Scientist: The target is the bacterial crossover junction endodeoxyribonuclease RuvC: MIVLGIDPGLATVGYGVVSCDEKTRLQLIDYGTILTEAREQFPIRLKQISHGITQLIEMYSPDCVAFEELFFNKNVKTAINVAQARGAALVAASEKTEELYEYTPLQIKQAVVGYGRADKNQVQIMVKTLLSLKEIPKPDDAADAVAVAICHAHSAHTAGILNTKIK

The starting nanobody, numbered sequentially along its chain, is: DVQLVESGGGLVQAGGSLRLSCAASGFTFSDFNVYWGRQAPGKGREWVSGINPKGDETAYASSVKGRFTISRDNAKNTLYLQMNNLKPEDTALYYCARSTGPSEPGITVYWGQGTQVTVSS

This is the structural model for those sequences.
């Protein structure tokens, strides 16, 4: 099973690609970011995100795409812009697959660290450990997206997986 | 300009071997993850294998693990795929690929034109 994990954003969209075998062994395939520039027109930035998601799905042919669910810790304008960017990514992914999933930050932390109030550094250390990496993935947005992919890979073997599918 | 040129494809009998090469130019090859993909007629693209910049971490699709070996020679700017114990289902157009660098806006995947591998039974 190949999972594409997405950390939504406007200026930076994180992505992580992880494979999981029948014995739940994890392998990192790739990670990175989709960057958009603040000087670019907003609709063009959304189009770049949509195109980037399409290219990633065509490149890796993932069985599933998993998104981090938005949590509003930011000001209203920033939250709206990120929600629209996430929407662009969702539309692009939905044209390629119905296997779309979402996870809260709490669910991701619980699945990766075993502790729902884990901090960012603990999540990144566990990403490195679970994938047997020499270094923590950079930038932080990419590491966060890899954590989303790991979360889905672990959750795929539970009775609760249908509760995280985007309805 | 970024260029990726595959070679080494051909017709081979089942159980045989081939070695594919991908010559890279127009970028600093040693800075990038690089991949092999394939596309059989009438089917979607399939990711086959990937290798990190140093060449010390590799990944394989379950369908080819144990039969295919990815490698790179950074001094020659070349990516390789050693394919052993070939099966008719390995018949496809094989291409190498590289993603956009981390500081560039958007995603642009650079693909080669591909080299045909045909495995007869």
């Amino acid at each position: 099973m190949i999972v594409l994990g997405i950390d939504p954003g406007l200026a930076t969209v994180g992505y992580g690609v992880v494979s999981c075998d029948e014995k739940t062994r994890l392998q990192l395939i790739d990670y990175g970011t989709i960057l958009t520039e603040a000087r670019e027109q907003f609709p063009i930035r959304l189009k770049q995100i949509s195109h980037g998601i399409t290219q990633l799905i065509e490149m890796y042919s993932p069985d599933c795409v998993a998104f981090e669910e938005l949590f509003f810790n930011k000001n209203v304008k920033t939250a709206i812009n990120v929600a629209q960017a996430r929407g662009a990514a969702l539309v692009a992914a939905s044209e390629k697959t119905e296997e779309l999933y979402e996870y809260t930050p709490l669910q991701i932390k619980q699945a990766v660290v075993g502790y729902g109030r884990a901090d960012k550094n603990q999540v990144q250390i566990m990403v490195k450990t679970l994938l047997s990496l020499k270094e923590i993935p950079k930038p932080d947005d990419a590491a966060d997206a890899v954590a989303v992919a790991i979360c889905h890979a672990h959750s795929a073997h539970t009775a609760g997986i249908l509760n995280t599918k985007i309805k | 300009d970024v260029q990726l040129v595959e070679s080494g494809g051909g017709l081979v009998q089942a159980g045989g071997s081939l070695r594919l090469s991908c010559a890279a130019s127009g970028f600093t090859f040693s800075d990038f993850n690089v991949y092999w993909g394939r596309q059989a007629p009438g089917k979607g693209r399939e990711w086959v294998s990937g290798i990190n910049p140093k060449g010390d971490e590799t990944a394989y699709a379950s369908s080819v693990k144990g039969r295919f070996t990815i490698s790179r020679d950074n001094a020659k700017n070349t990516l390789y795929l050693q394919m052993n114990n070939l099966k008719p289902e390995d018949t496809a157009l094989y291409y190498c690929a590289r993603s956009t660098g981390p500081s560039e806006p958007g995603i642009t995947v650079y693909w080669g034109q591909g080299t045909q591998v045909t495995v007869s039974s």

Every structure and every effect on binding here comes from computed models of the complex, not from measurement.

What does G106S do in the binder's CDR3?

Colleague: It is predicted to be harmless, with no gain, so the baseline stays. Gly106 makes a backbone-to-backbone hydrogen bond with the target's Leu35, whereas serine finds no lasting partner. The contacts don't explain why losing that bond costs so little.

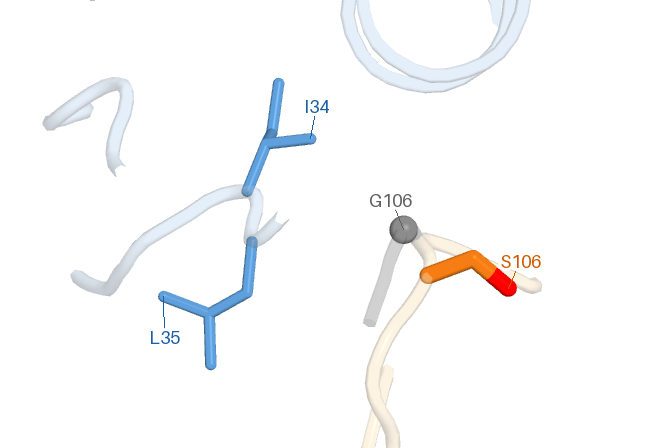
G106S beside target Ile34 and Leu35, with the old side chain in gray, the new one in orange and target residues in blue. In every panel, a dashed line is a polar contact in that particular model; some don't hold up in repeat predictions, and the text doesn't count them.

Scientist: And P105L, one position earlier in the loop?

Colleague: That design ties with the baseline in silico and is set aside. Pro105 only grazes the target's Leu35 and Glu37, while the longer leucine rests against both and against Thr36. The added contact brings no evident advantage.

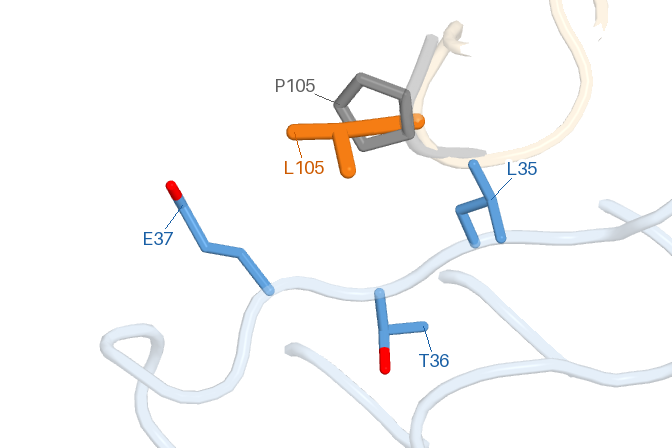
P105L with target Leu35, Thr36 and Glu37.

Scientist: How does V109M fare, further along CDR3?

Colleague: It underperforms in silico, so valine stays. Val109 lies against the target's Met59, but with methionine the binder can't be placed reliably. Both residues are hydrophobic, which suggests that valine's short, branched shape matters too.

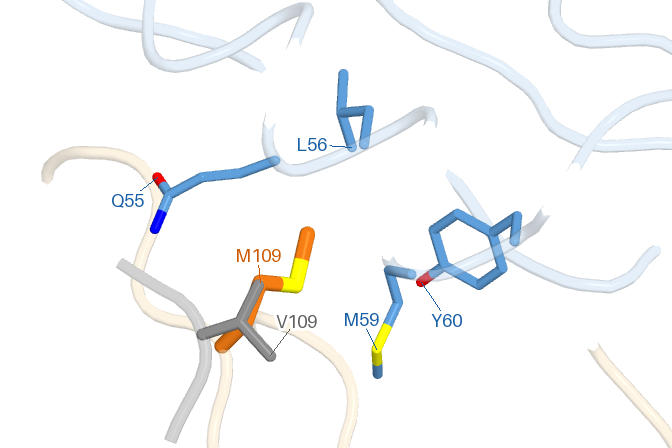
V109M with target Gln55, Leu56, Met59 and Tyr60.

Scientist: What about putting a charge into CDR3 with G106D?

Colleague: The swap is computed to be neutral and isn't kept. Like serine, aspartate gives up the backbone bond to the target's Leu35. Elsewhere, the binder's Tyr35 stops packing against target Asp30, and the binder's Lys65 comes near the similarly charged target Arg25. Those changes sound costly, so they don't account for the tie.

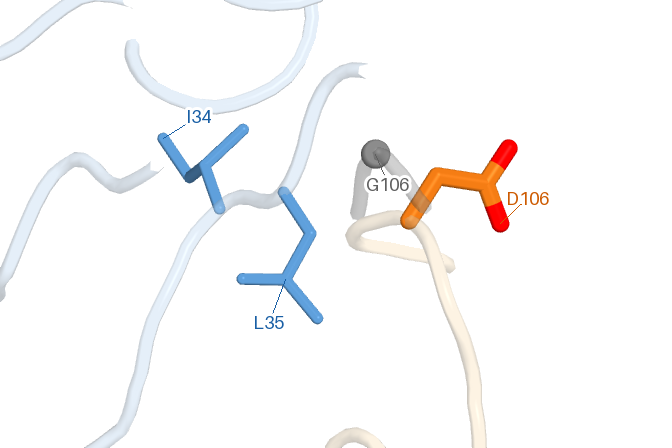
G106D with target Ile34 and Leu35.

Scientist: S103D places the same charge elsewhere in CDR3. What happens?

Colleague: This one is predicted to be harmful, and serine stays. Ser103 just brushes the target's Leu35, and the aspartate design has no dependable pose. A charge may be unwelcome beside that hydrophobic residue, or it may disturb the loop, but both ideas are guesses.

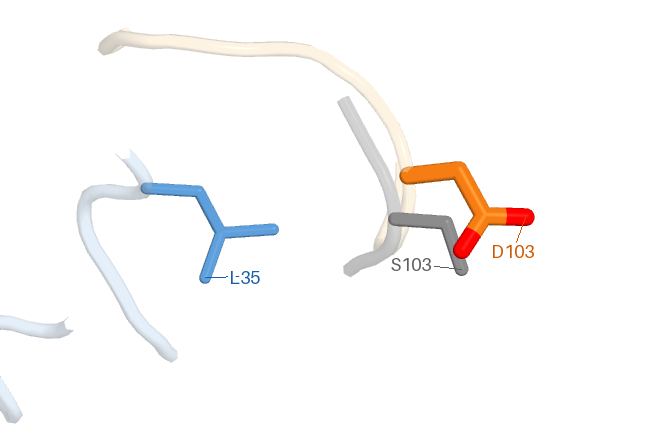
S103D with target Leu35.

Scientist: What comes of P102N, also in CDR3?

Colleague: It performs about like the baseline in silico, so it isn't adopted. Pro102 skims the target's Thr33 and Leu35. With asparagine, a backbone hydrogen bond to Thr33 appears, and the binder's Pro105 settles against target Glu37. Losing proline's rigidity might offset those gains.

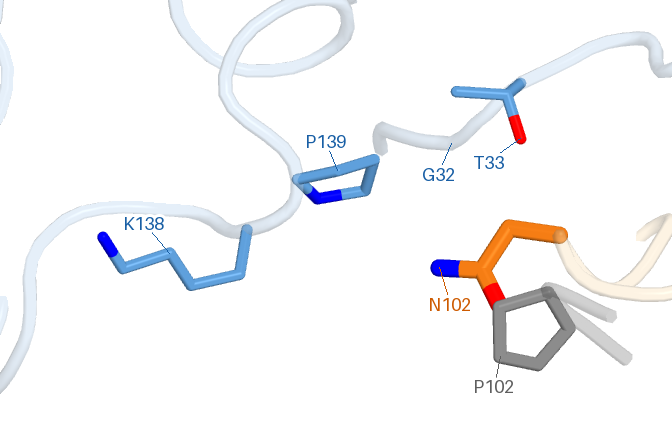
P102N with target Gly32, Thr33, Lys138 and Pro139.

Scientist: And asparagine at the loop's other proline, P105N?

Colleague: That is computed to be unfavorable, and proline remains. Its light contact with the target's Leu35 and Glu37 gives way to an uncertain placement of the binder. Since leucine is tolerated, this position may need nonpolar character more than the proline ring itself.

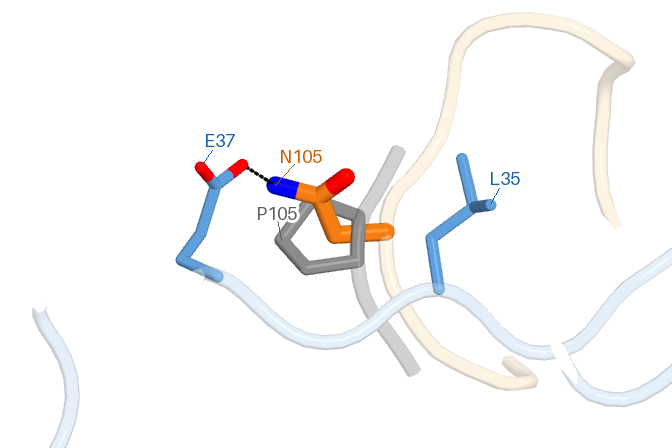
P105N with target Leu35 and Glu37.

Scientist: I107L exchanges one isomer for another in CDR3. How does it compare?

Colleague: It outperforms the baseline in silico and takes its place. Ile107 nestles among the target's Tyr15, Ile34, Gly52 and Gln55, where strands meet a helix. Leucine keeps those neighbors and also reaches Leu56, while the binder's Val109 gains a backbone hydrogen bond to target Gln55. Branching farther from the backbone probably lets the same hydrophobic bulk fit this site more closely.

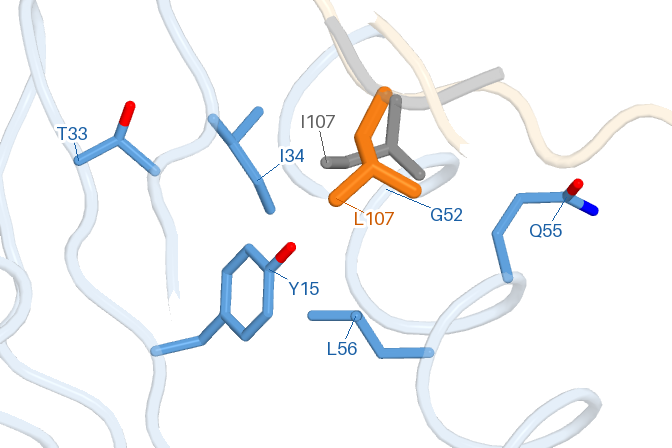
I107L with target Tyr15, Thr33, Ile34, Gly52, Gln55 and Leu56.

Scientist: With Leu107 in the binder, what does nearby V109H do?

Colleague: It is predicted to be very harmful and is dropped. Val109 now provides both the backbone bond to the target's Gln55 and packing against Met59. Histidine yields no trustworthy pose to compare. Together with the methionine result, this suggests a spot suited to a compact side chain.

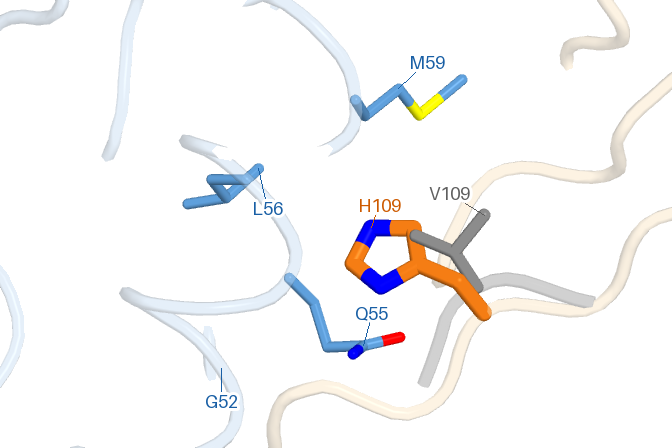
V109H laid onto the earlier design's pose, with target Gly52, Gln55, Leu56 and Met59.

Scientist: How about T100S, near the start of CDR3?

Colleague: The computed effect is negligible, so threonine stays. Neither residue holds a steady contact with the target, which fits the missing methyl group mattering little. The binder's Leu107 loses its packing against target Gln55, apparently without penalty.

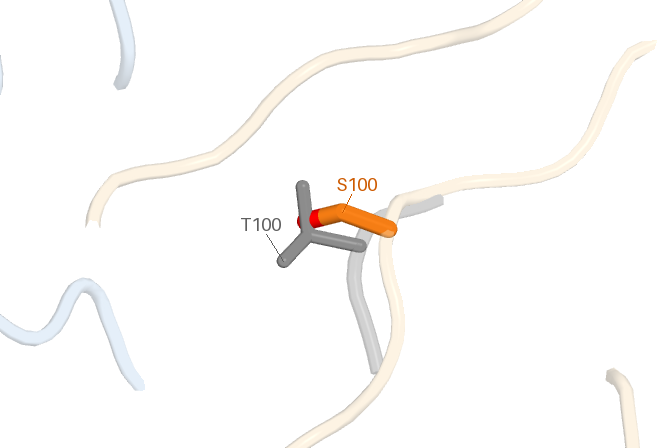
T100S, with no target residue close enough to be drawn.

Scientist: What does P105R do to that loop?

Colleague: The design underperforms badly in silico and is discarded. In this baseline Pro105 leans on the target's Glu37, so one might expect arginine to form a salt bridge, but no reliable pose emerges. As with asparagine, a polar replacement seems to suit this position poorly, even with an opposite charge nearby.

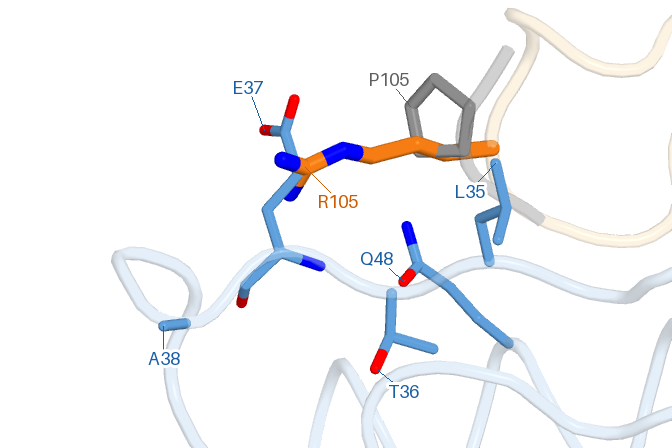
P105R laid onto the earlier design's pose, with target Leu35, Thr36, Glu37, Ala38 and Gln48.

Scientist: Moving to the binder's CDR1, what about Y35H?

Colleague: It is computed to be strongly favorable and becomes the baseline. Tyr35 hydrogen-bonds to the target's Asp30 and packs against Asp30 and Met59. Histidine keeps that packing, extends it to the target's Ile29 and Tyr60, and hydrogen-bonds to that tyrosine instead. The smaller polar ring probably sits better between strand and helix. The gain comes even though the binder's Leu107 stops packing against target Gln55.

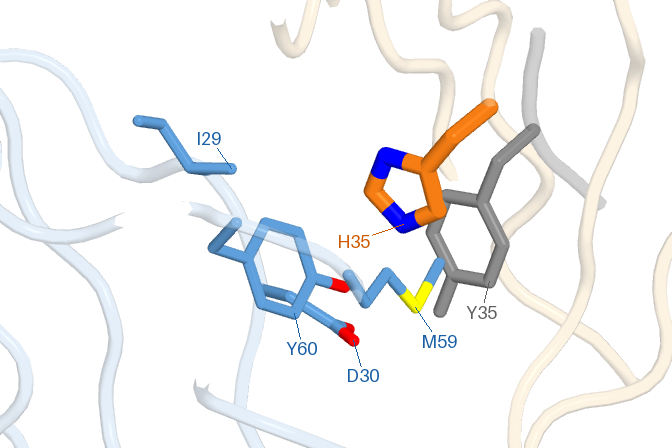
Y35H with target Ile29, Asp30, Met59 and Tyr60.

Scientist: The binder now carries His35 and Leu107. How does P102I fare in CDR3?

Colleague: It is predicted to be harmless but no help, and isn't carried forward. Isoleucine, like proline, hardly reaches the target's Leu35, so its hydrophobic surface seems to go unused. The binder's His35 picks up a hydrogen bond to target Asp30 without changing the outcome.

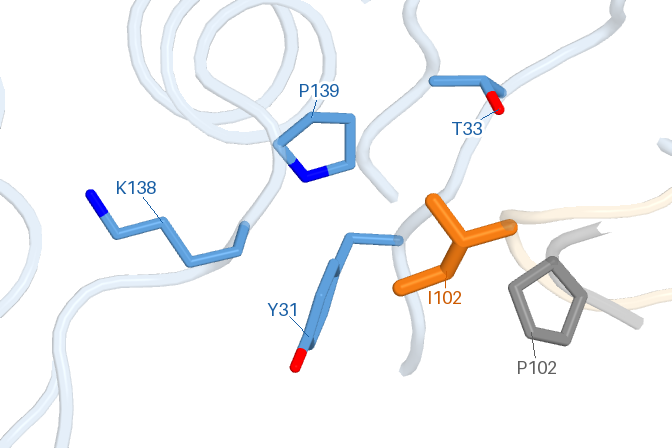
P102I with target Tyr31, Thr33, Lys138 and Pro139.

Scientist: And T108K, between the binder's Leu107 and Val109?

Colleague: It comes out level in silico, leaving the baseline unchanged. Thr108 lightly touches the target's His51 and Gln55, and lysine brushes only Gln55. The binder's His35 gains the bond to target Asp30, and its Leu107 regains target Gln55, with no net benefit. Position 108 seems peripheral compared with its neighbors.

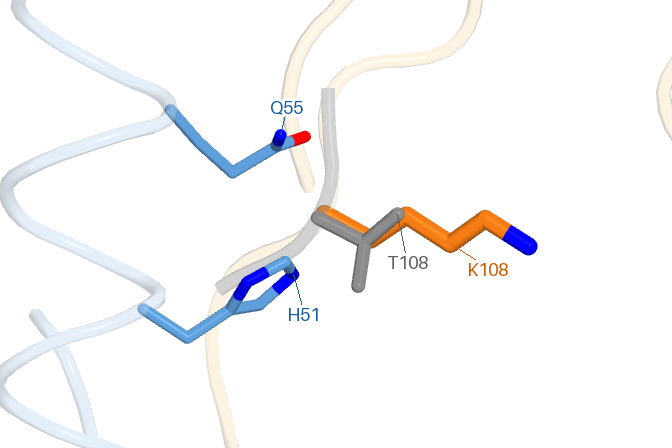
T108K with target His51 and Gln55.

Scientist: E57K reverses a charge in CDR2. What follows?

Colleague: The reversal is computed to be neutral, so glutamate stays. Glu57 hydrogen-bonds to the backbone of the target's Lys134, while lysine bonds to the backbone of Ser132. One bond plausibly substitutes for the other. The binder's His35 also bonds to target Asp30, and its Trp47 meets target Ile2, again to no advantage.

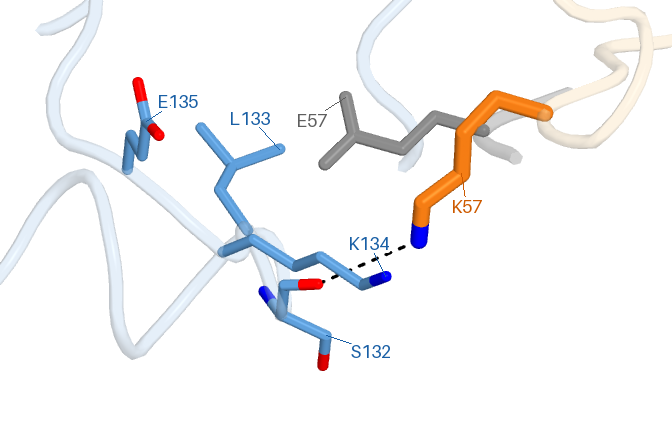
E57K with target Ser132, Leu133, Lys134 and Glu135.

Scientist: What is the result of N33R in CDR1?

Colleague: It is predicted to be helpful, and this design is the new baseline. Asn33 offers the target's Asp30 a neutral hydrogen bond. Arginine lies against that aspartate and forms a salt bridge with it. Turning an existing polar contact into a charge pair is the likely source of the gain.

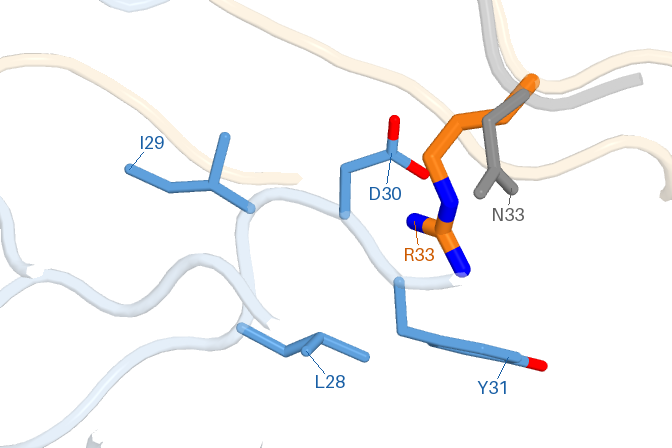
N33R with target Leu28, Ile29, Asp30 and Tyr31.

Scientist: With Arg33 in the binder, what if H35Y restores the CDR1 tyrosine?

Colleague: That underperforms by a wide margin in silico, so histidine stays. Tyrosine still touches the target's Met59 and Tyr60, but lacks histidine's packing against Ile29 and Asp30 and its hydrogen bond to Tyr60. The binder's Val109 also loses its backbone bond to target Gln55. Histidine is thus preferred with either residue at binder position 33, perhaps because the larger ring shifts how the binder sits.

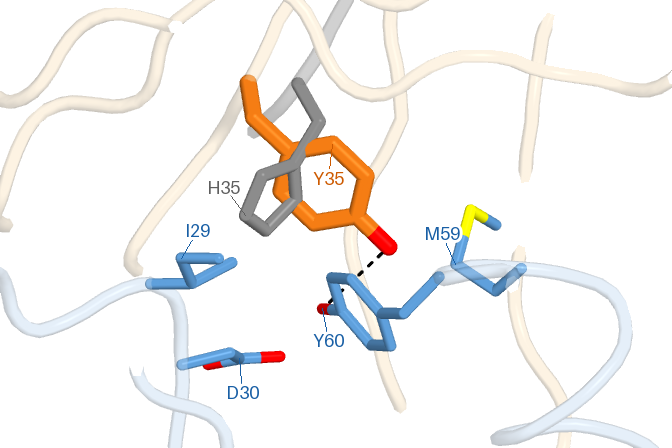
H35Y with target Ile29, Asp30, Met59 and Tyr60.

Scientist: How does T58N do in CDR2?

Colleague: It makes no appreciable difference in silico and isn't kept. Threonine and asparagine both only graze the target's Gln27, so exchanging these small polar residues probably leaves the interface much as it is.

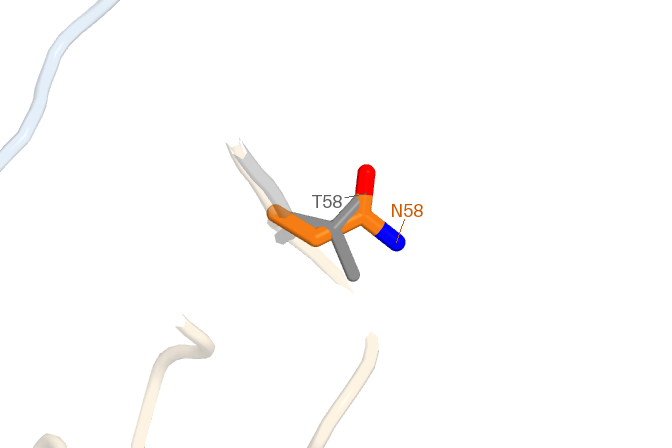
T58N, with no target residue near enough to be shown.

Scientist: Which design comes out best overall?

Colleague: The one carrying I107L, Y35H and N33R, which far outperforms the start in silico and has a confidently predicted interface. Its sequence is: DVQLVESGGGLVQAGGSLRLSCAASGFTFSDFRVHWGRQAPGKGREWVSGINPKGDETAYASSVKGRFTISRDNAKNTLYLQMNNLKPEDTALYYCARSTGPSEPGLTVYWGQGTQVTVSS

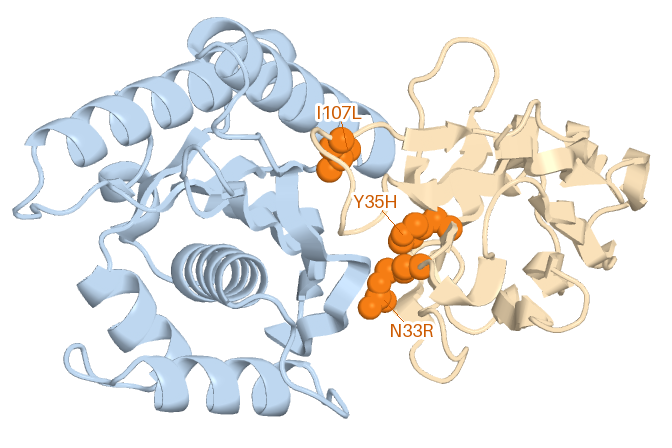
The whole final complex, with the target in pale blue, the binder in pale orange and side chains that differ from the start as orange spheres.

Scientist: So what does this target want from a binder?

Colleague: In CDR1, the predictions favor a positive Arg33 paired with the target's Asp30, and a small polar ring, His35, among the target's Ile29, Asp30, Met59 and Tyr60. In CDR3, they favor hydrophobic side chains of particular shapes: Leu107 against the target's Tyr15, Ile34 and the helix from Gly52 to Leu56, and compact Val109 against target Gln55 and Met59. Binder position 105, beside target Glu37, accepts nonpolar proline or leucine.

Other modelled contacts surround these, though no swap tests them. The binder's framework Trp47 covers target Ile29 and Tyr60, its Trp111 covers target Glu58 and Met59, and its CDR2 Asp56 forms a salt bridge with target Lys134.

Scientist: And what should a binder avoid?

Colleague: The predictions disfavor tyrosine at binder position 35, methionine or histidine at 109, asparagine or arginine at 105, and aspartate at 103. The swaps at 57, 58, 100, 102, 106 and 108 change little, even when they add contacts. What the predictions favor is a closer match of shape and charge where the binder already meets the target's strands and helix.